The binder covers a patch of strands, loops and a little helix on a bacterial DUF1499 domain-containing protein, where hydrophobic side chains lie beside polar and charged ones.

Target sequence: MPLLSLSGQRPTSLGLKKNQLTPCPNTPNCVCSQDPDPGHQIDPLTFEGTPKEAFAKLKTILADTGNAEIIQETRNYIYAEFTSGLMGFVDDVEFYLDNRAKVIQVRSASRLGKSDLGANKSRVKSIQKKLKKA

Starting minibinder, 66 residues: SYIQFLKYWKKKAKKVYKYYAKKIKKLEDNGGDDDDIQKVIKHYKYKRDEAQIEIYRFQSLIDEQQ

Folding the sequences together gives this model.
């Protein structure tokens, strides 16, 4: 039986606007470190070393993740799609290298549905662990 | 129909969850502290948890149809 994809349409609201990631919609399947709503807030990614080195390490982490694909990359911004599940659900994950705050701001959001059982938050925490270790 | 499609795949995700849950239990019931066995258990737990997330994603979409 061929599997049908539930990848959905790539959102048009992604990207940086005035050095900020887009706030989350009113659904529990989105977290953002720059979101003013505590219900969507997560800690930004922290790192040792220079911001440039941290962003390069982030790219390596994403490339080594079998279900992640980098869609867009600039000096201070990365957008990646994470594909999971039987039907290819996609979460859209964005990283903004915030040189003023010396962190990587992050947004992780499911394309479809309302519930992710904390998958987006868990993904950010997993990336944080990898970024601090090797 | 779309809701029937979603319910079908939710059921498939539940079967995957049960499969890995049974394999984990069998290994834990028979387990020693063998490193290779512990790595397999960790992998099965990851697959079980992935299936659980899928069940909730399908349920969320089903709820949107109602």
């Amino acid at each position: 039986m061929p599997l049908l994809s539930l990848s959905g349409q790539r959102p048009t609201s992604l990207g940086l606007k005035k050095n900020q990631l887009t706030p989350c919609p009113n659904t529990p399947n989105c977290v953002c470190s720059q979101d003013p709503d505590p219900g969507h807030q997560i800690d930004p990614l922290t790192f040792e070393g220079t911001p440039k080195e941290a962003f390069a390490k982030l790219k390596t982490i994403l490339a080594d993740t079998g279900n992640a694909e980098i869609i867009q990359e600039t000096r201070n911004y990365i957008y990646a799609e994470f594909t999971s599940g039987l039907m290819g659900f996609v979460d859209d994950v964005e990283f903004y290298l915030d040189n003023r705050a010396k962190v990587i701001q992050v947004r992780s959001a499911s394309r479809l549905g309302k519930s992710d059982l904390g998958a987006n938050k868990s993904r950010v925490k997993s990336i944080q662990k990898k970024l601090k270790k090797a | 129909s779309y809701i029937q499609f979603l319910k079908y795949w939710k059921k498939k995700a539940k079967k995957v969850y049960k499969y890995y849950a049974k394999k984990i239990k069998k290994l834990e019931d028979n387990g020693g502290d063998d490193d290779d066995i512990q790595k397999v258990i960790k992998h099965y737990k990851y697959k079980r948890d992935e299936a659980q997330i899928e069940i909730y994603r399908f349920q969320s979409l089903i709820d949107e149809q109602q």

All structures and outcomes here are computed, so experiments might tell a different story. Each round edits the parent sequence, the best design so far.

## Round 1

Problem: Binder Arg57, in helix 2, touches target Phe89, forms a salt bridge with Asp91 and hydrogen-bonds to Ser110, near the like-charged Arg123. What verdict describes the predicted binding consequence of Arg57Ile?

Solution: Decline. The parent sequence stays. No reliable pose emerges, but losing the charge that pairs with target Asp91 is a plausible cause.

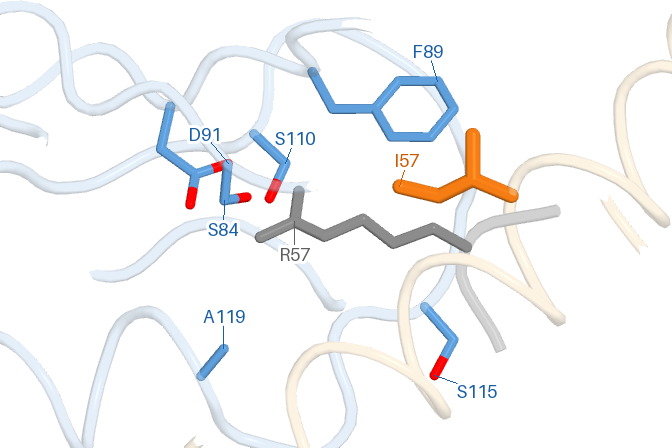
Arg57Ile, with the old side chain gray, the new one orange, and target residues including Phe89, Asp91 and Ser110 blue. Here and below, any dashes link polar atoms that lie close in one sampled model; the description keeps to bonds found in a majority of the models.

## Round 2

Problem: In binder helix 2, Gln52 touches target Leu117, and Phe58 touches target Leu6, Met87 and Phe89. Is Gln52Asn with Phe58Leu neutral for binding?

Solution: No, it is predicted to be highly beneficial, and both edits are kept. Asn52 only grazes target Leu117, Leu58 retains target Met87 and Phe89, and binder Glu50 gains a hydrogen bond to target Gly85's backbone. Smaller side chains may seat the helix better, though neither edit can be credited alone.

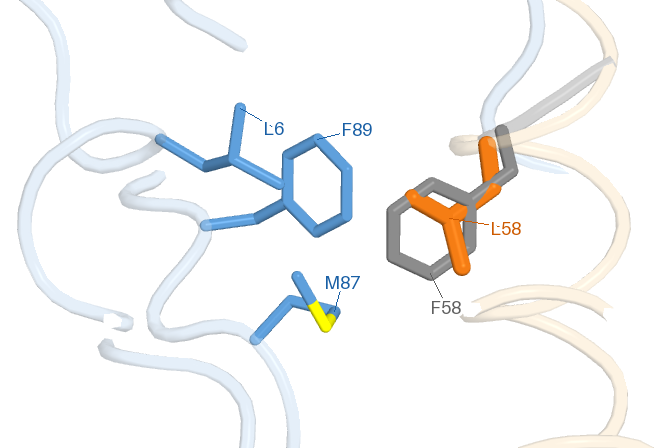
Phe58Leu beside target Leu6, Met87 and Phe89.

## Round 3

Problem: Binder Leu6, in helix 1, grazes the target's own Leu6, while binder Leu58 touches target Met87 and Phe89. Would Leu6Pro with Leu58Val make the complex more or less stable?

Solution: Less stable, as modelled, so neither is kept. Pro6 makes no lasting contact, and Val58 retains both partners. Proline breaks helices and valine suits them less than leucine, so either could contribute.

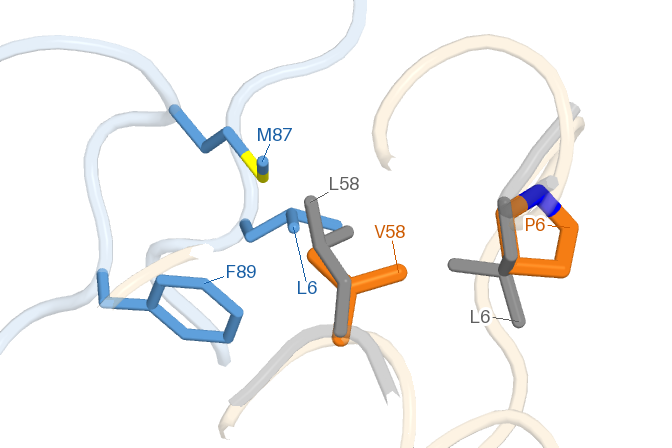
Leu58Val and Leu6Pro with target Leu6, Met87 and Phe89.

## Round 4

Problem: Binder Leu58 rests against target Met87 and Phe89. What happens to affinity with Leu58Glu?

Solution: Predicted affinity falls sharply, and leucine stays. Glu58 touches target Phe89 but loses Met87. Placing a charge against this hydrophobic patch is probably costly.

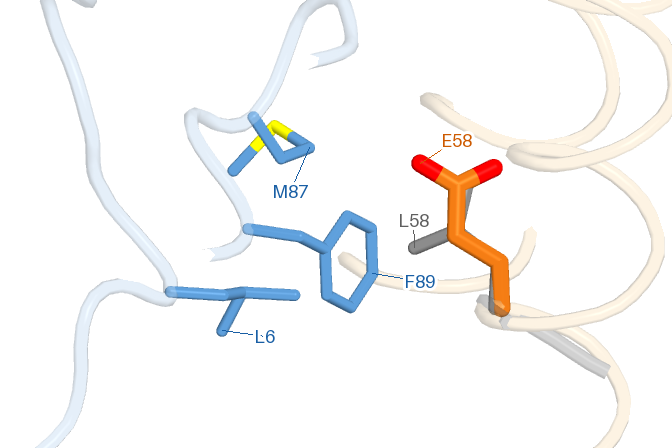
Leu58Glu beside target Leu6, Met87 and Phe89.

## Round 5

Problem: Binder Arg57 engages target Phe89, Asp91 and Ser110. Does Arg57Lys raise, lower or preserve binding?

Solution: It roughly preserves predicted binding, and the parent sequence stays. Lys57 keeps the packing, salt bridge and hydrogen bond, and also touches target Asp116. A long, positive side chain seems to matter more than arginine's exact shape.

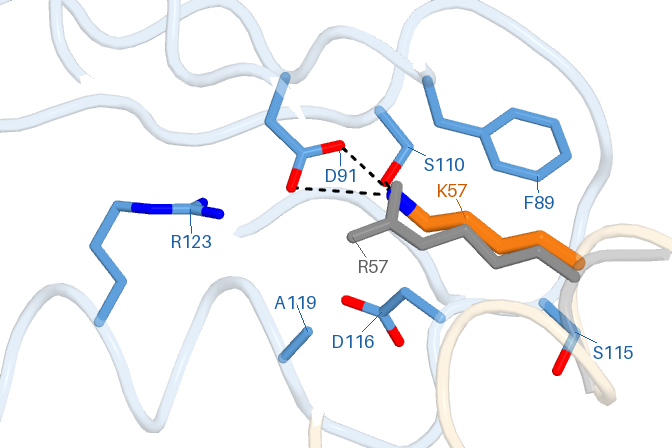
Arg57Lys among target Phe89, Asp91, Ser110 and Asp116.

## Round 6

Problem: Binder Tyr56, in helix 2, lies against target Leu117. What's Tyr56Arg likely to do to binding?

Solution: Diminish it, by prediction, so tyrosine stays. Arg56 still touches target Leu117, but binder Ser60 loses its packing and hydrogen bond with target Ser115. An aromatic ring may cover the leucine better than a flexible, charged chain.

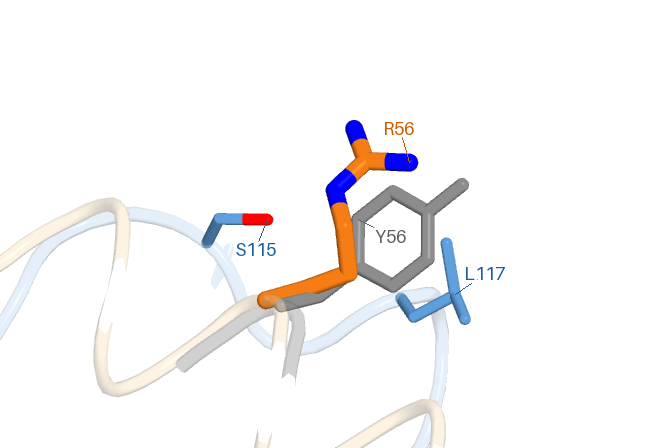
Tyr56Arg beside target Ser115 and Leu117.

## Round 7

Problem: Binder Leu61, late in helix 2, contacts target Phe89 and Leu112. What is the predicted binding consequence of Leu61Ser?

Solution: Decline, and a steep one, so leucine stays. Ser61 only brushes target Phe89, and binder Arg57 loses its hydrogen bond to target Ser110. Small, polar serine probably leaves the hydrophobic surface poorly covered.

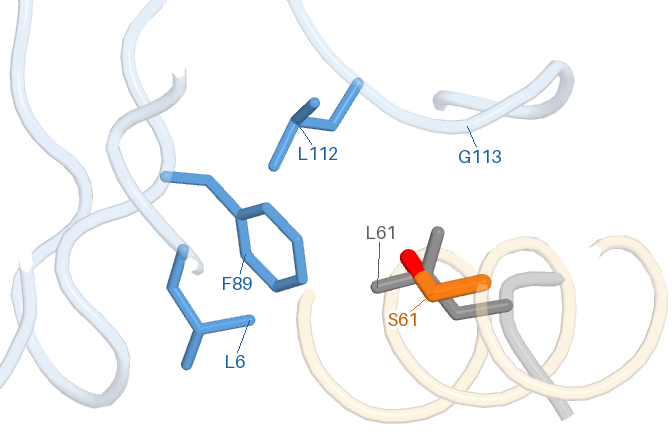
Leu61Ser near target Leu6, Phe89 and Leu112.

## Round 8

Problem: Binder Glu54, in helix 2, hydrogen-bonds to target Ser84 and the backbone of Gly85, Leu86 and Met87, also resting against the last two. Is Glu54Pro neutral for binding?

Solution: No, it is predicted to be detrimental and is dropped. Pro54 retains only packing with target Met87. Proline cannot replace those hydrogen bonds and may also distort the helix.

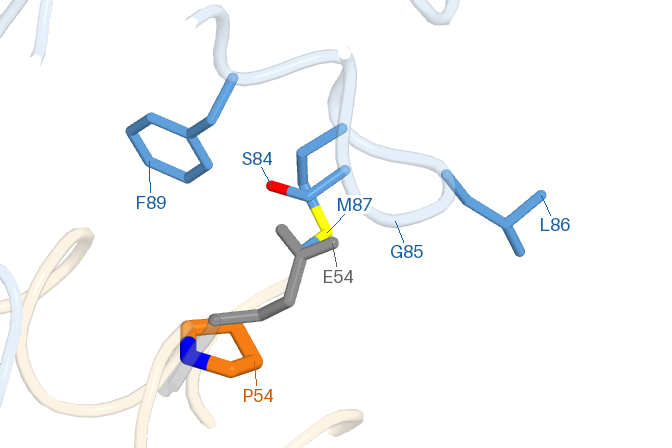
Glu54Pro beside target Ser84, Gly85, Leu86 and Met87.

## Round 9

Problem: Binder Ala13, in helix 1, scarcely reaches target Leu86. With Ala13Val, would the complex be more or less stable?

Solution: More stable, as modelled, and the edit joins the parent sequence. Val13 settles against target Met87. Its extra methyl groups probably fill space beside this hydrophobic loop.

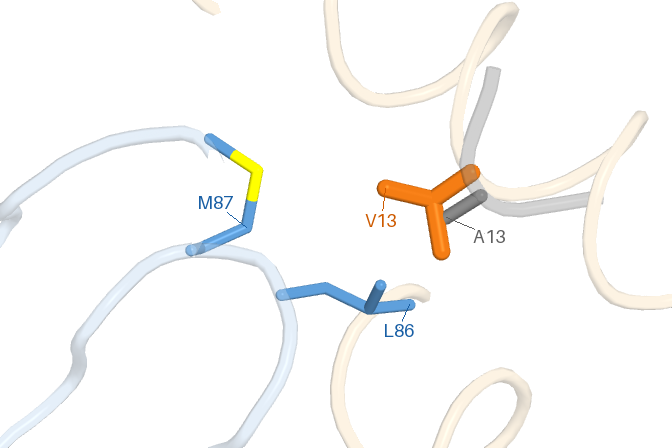
Ala13Val beside target Leu86 and Met87.

## Round 10

Problem: Binder Arg57 pairs with target Asp91 and touches Phe89 and Asp116, while binder Leu61 contacts target Phe89 and Leu112. What happens to affinity with Arg57Glu and Leu61Ile?

Solution: Computed affinity falls steeply, and neither is kept. Ile61 retains both partners, while Glu57 touches target Phe89 but puts a negative charge near Asp91. Repulsion replacing a salt bridge is the likelier cause, although the edits are not separated.

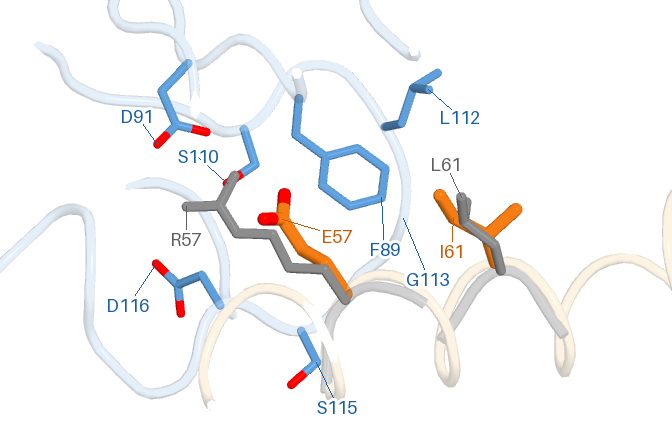
Arg57Glu and Leu61Ile with target Phe89, Asp91 and Leu112.

## Round 11

Problem: In binder helix 2, Ile53 touches target Leu117 and Ala119, while Ser60 touches target Ser115 and hydrogen-bonds to its backbone and that of Lys114. Do Ile53Lys and Ser60Gln raise, lower or preserve binding?

Solution: They greatly lower predicted binding and are dropped. Lys53 keeps both neighbours, while Gln60 only skims its partners. Either a charge on a hydrophobic spot or the lost hydrogen bonds could be responsible.

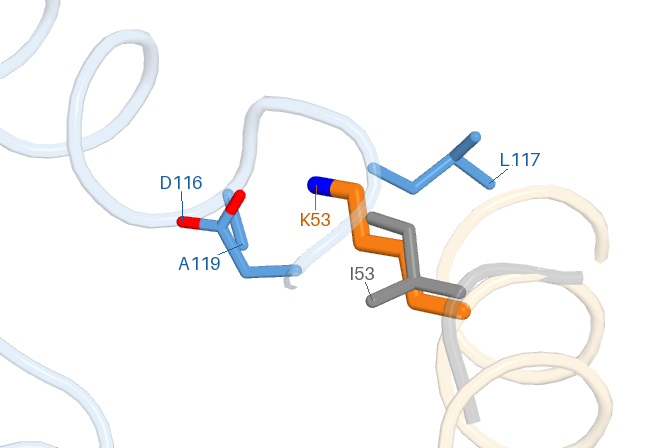
Ile53Lys near target Asp116, Leu117 and Ala119.

## Round 12

Problem: Binder Arg57 touches target Phe89 and Asp116 and pairs with Asp91. What's Arg57Trp likely to do to binding?

Solution: It is expected to diminish it greatly, so arginine stays. Trp57 touches target Ser84, Phe89, Asp91 and Asp116 and hydrogen-bonds to Ser115's backbone. Broader contact apparently cannot replace the salt bridge.

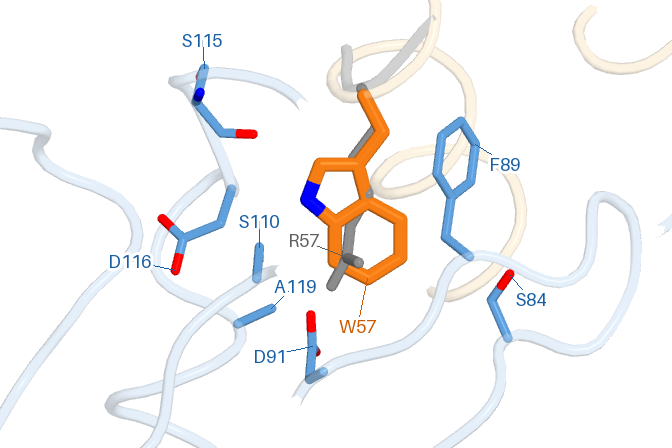
Arg57Trp among target Ser84, Phe89, Asp91, Ser115 and Asp116.

## Round 13

Problem: Binder Val16, in helix 1, touches target Leu86, and binder Glu50, in helix 2, hydrogen-bonds to target Gly85's backbone. Which word sums up the predicted binding consequence of Val16Tyr with Glu50Asp?

Solution: Improvement. Both edits enter the parent sequence. Tyr16 spans target Leu3 and Leu86, Asp50 keeps the hydrogen bond while touching target Ser84, and binder Tyr46 gains a hydrogen bond to target Asn67. Wider hydrophobic coverage, a snugger acid or both may help.

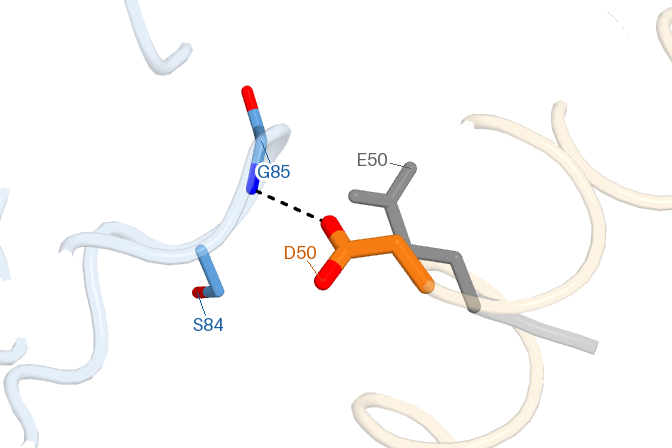
Glu50Asp beside target Ser84 and Gly85.

## Round 14

Problem: Binder Leu58 still contacts target Met87 and Phe89. Is Leu58Ala neutral for binding?

Solution: No, it is computed to be detrimental, and leucine stays. Ala58 reaches target Met87 but not Phe89, suggesting that alanine is too short to fill the site.

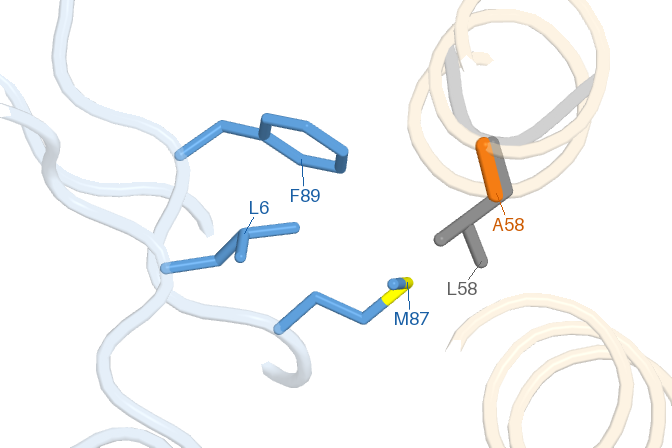
Leu58Ala beside target Leu6, Met87 and Phe89.

## Round 15

Problem: Binder Asp50 engages target Ser84 and Gly85, while binder Leu61 covers target Phe89 and Leu112. Would Asp50Tyr with Leu61Ser leave the complex more or less stable?

Solution: Far less stable, by prediction, so both are dropped. The binder's placement is too uncertain to read contacts. Leu61Ser alone fares badly in round 7 and may suffice here, leaving the effect of Asp50Tyr unknown.

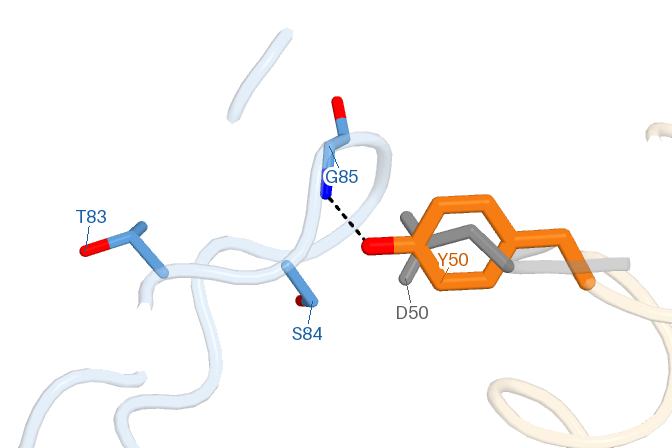
Asp50Tyr near target Thr83, Ser84 and Gly85.

## Round 16

Problem: Binder Ser60 hydrogen-bonds to target Lys114's backbone. What happens to affinity with Ser60Gln alone?

Solution: Predicted affinity holds about steady, and the parent sequence stays. Gln60 rests against target Ser115, and binder Tyr56 gains a hydrogen bond to that serine, perhaps offsetting the lost one. This points to Ile53Lys as the main liability in round 11, though the parent sequence differs.

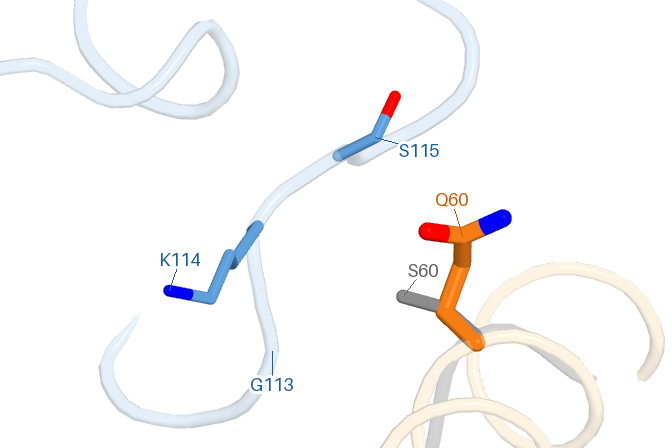
Ser60Gln beside target Gly113, Lys114 and Ser115.

## What the target wants

The best design comes from round 13 and carries Ala13Val, Val16Tyr, Glu50Asp, Gln52Asn and Phe58Leu. It is predicted to bind far better than the start, with a confidently modelled interface.

Final sequence: SYIQFLKYWKKKVKKYYKYYAKKIKKLEDNGGDDDDIQKVIKHYKYKRDDANIEIYRLQSLIDEQQ

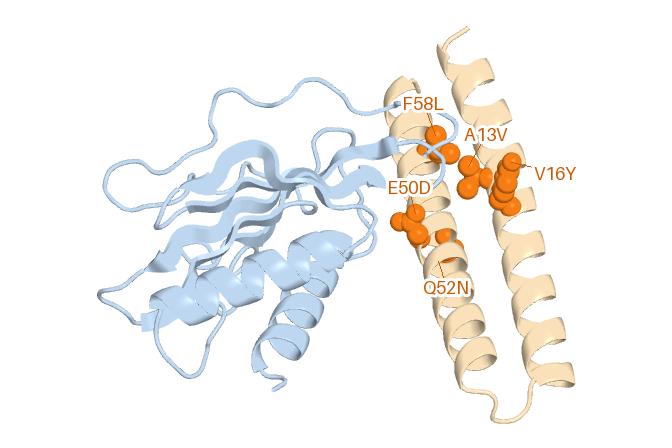
The final complex, with the target pale blue, the binder pale orange and side chains that differ from the start as orange spheres.

The predictions favor hydrophobic coverage from both binder helices. On helix 2, Leu58 and Leu61 cover target Met87, Phe89 and Leu112, while binder Ile53 and Tyr56 meet target Leu117. On helix 1, Phe5, Trp9, Val13 and Tyr16 cover target Leu3, Leu4, Leu86 and Met87, with valine preferred over alanine at position 13.

They also favor arginine or lysine at binder position 57, facing target Asp91, and hydrogen-bonding acids at binder positions 50 and 54, facing target Ser84 through Met87. Binder position 60 accepts serine or glutamine. The changes to avoid are losing the positive charge at 57, small side chains at 58 or 61, proline at 54, and charge against hydrophobic surface at 58, 56 and probably 53.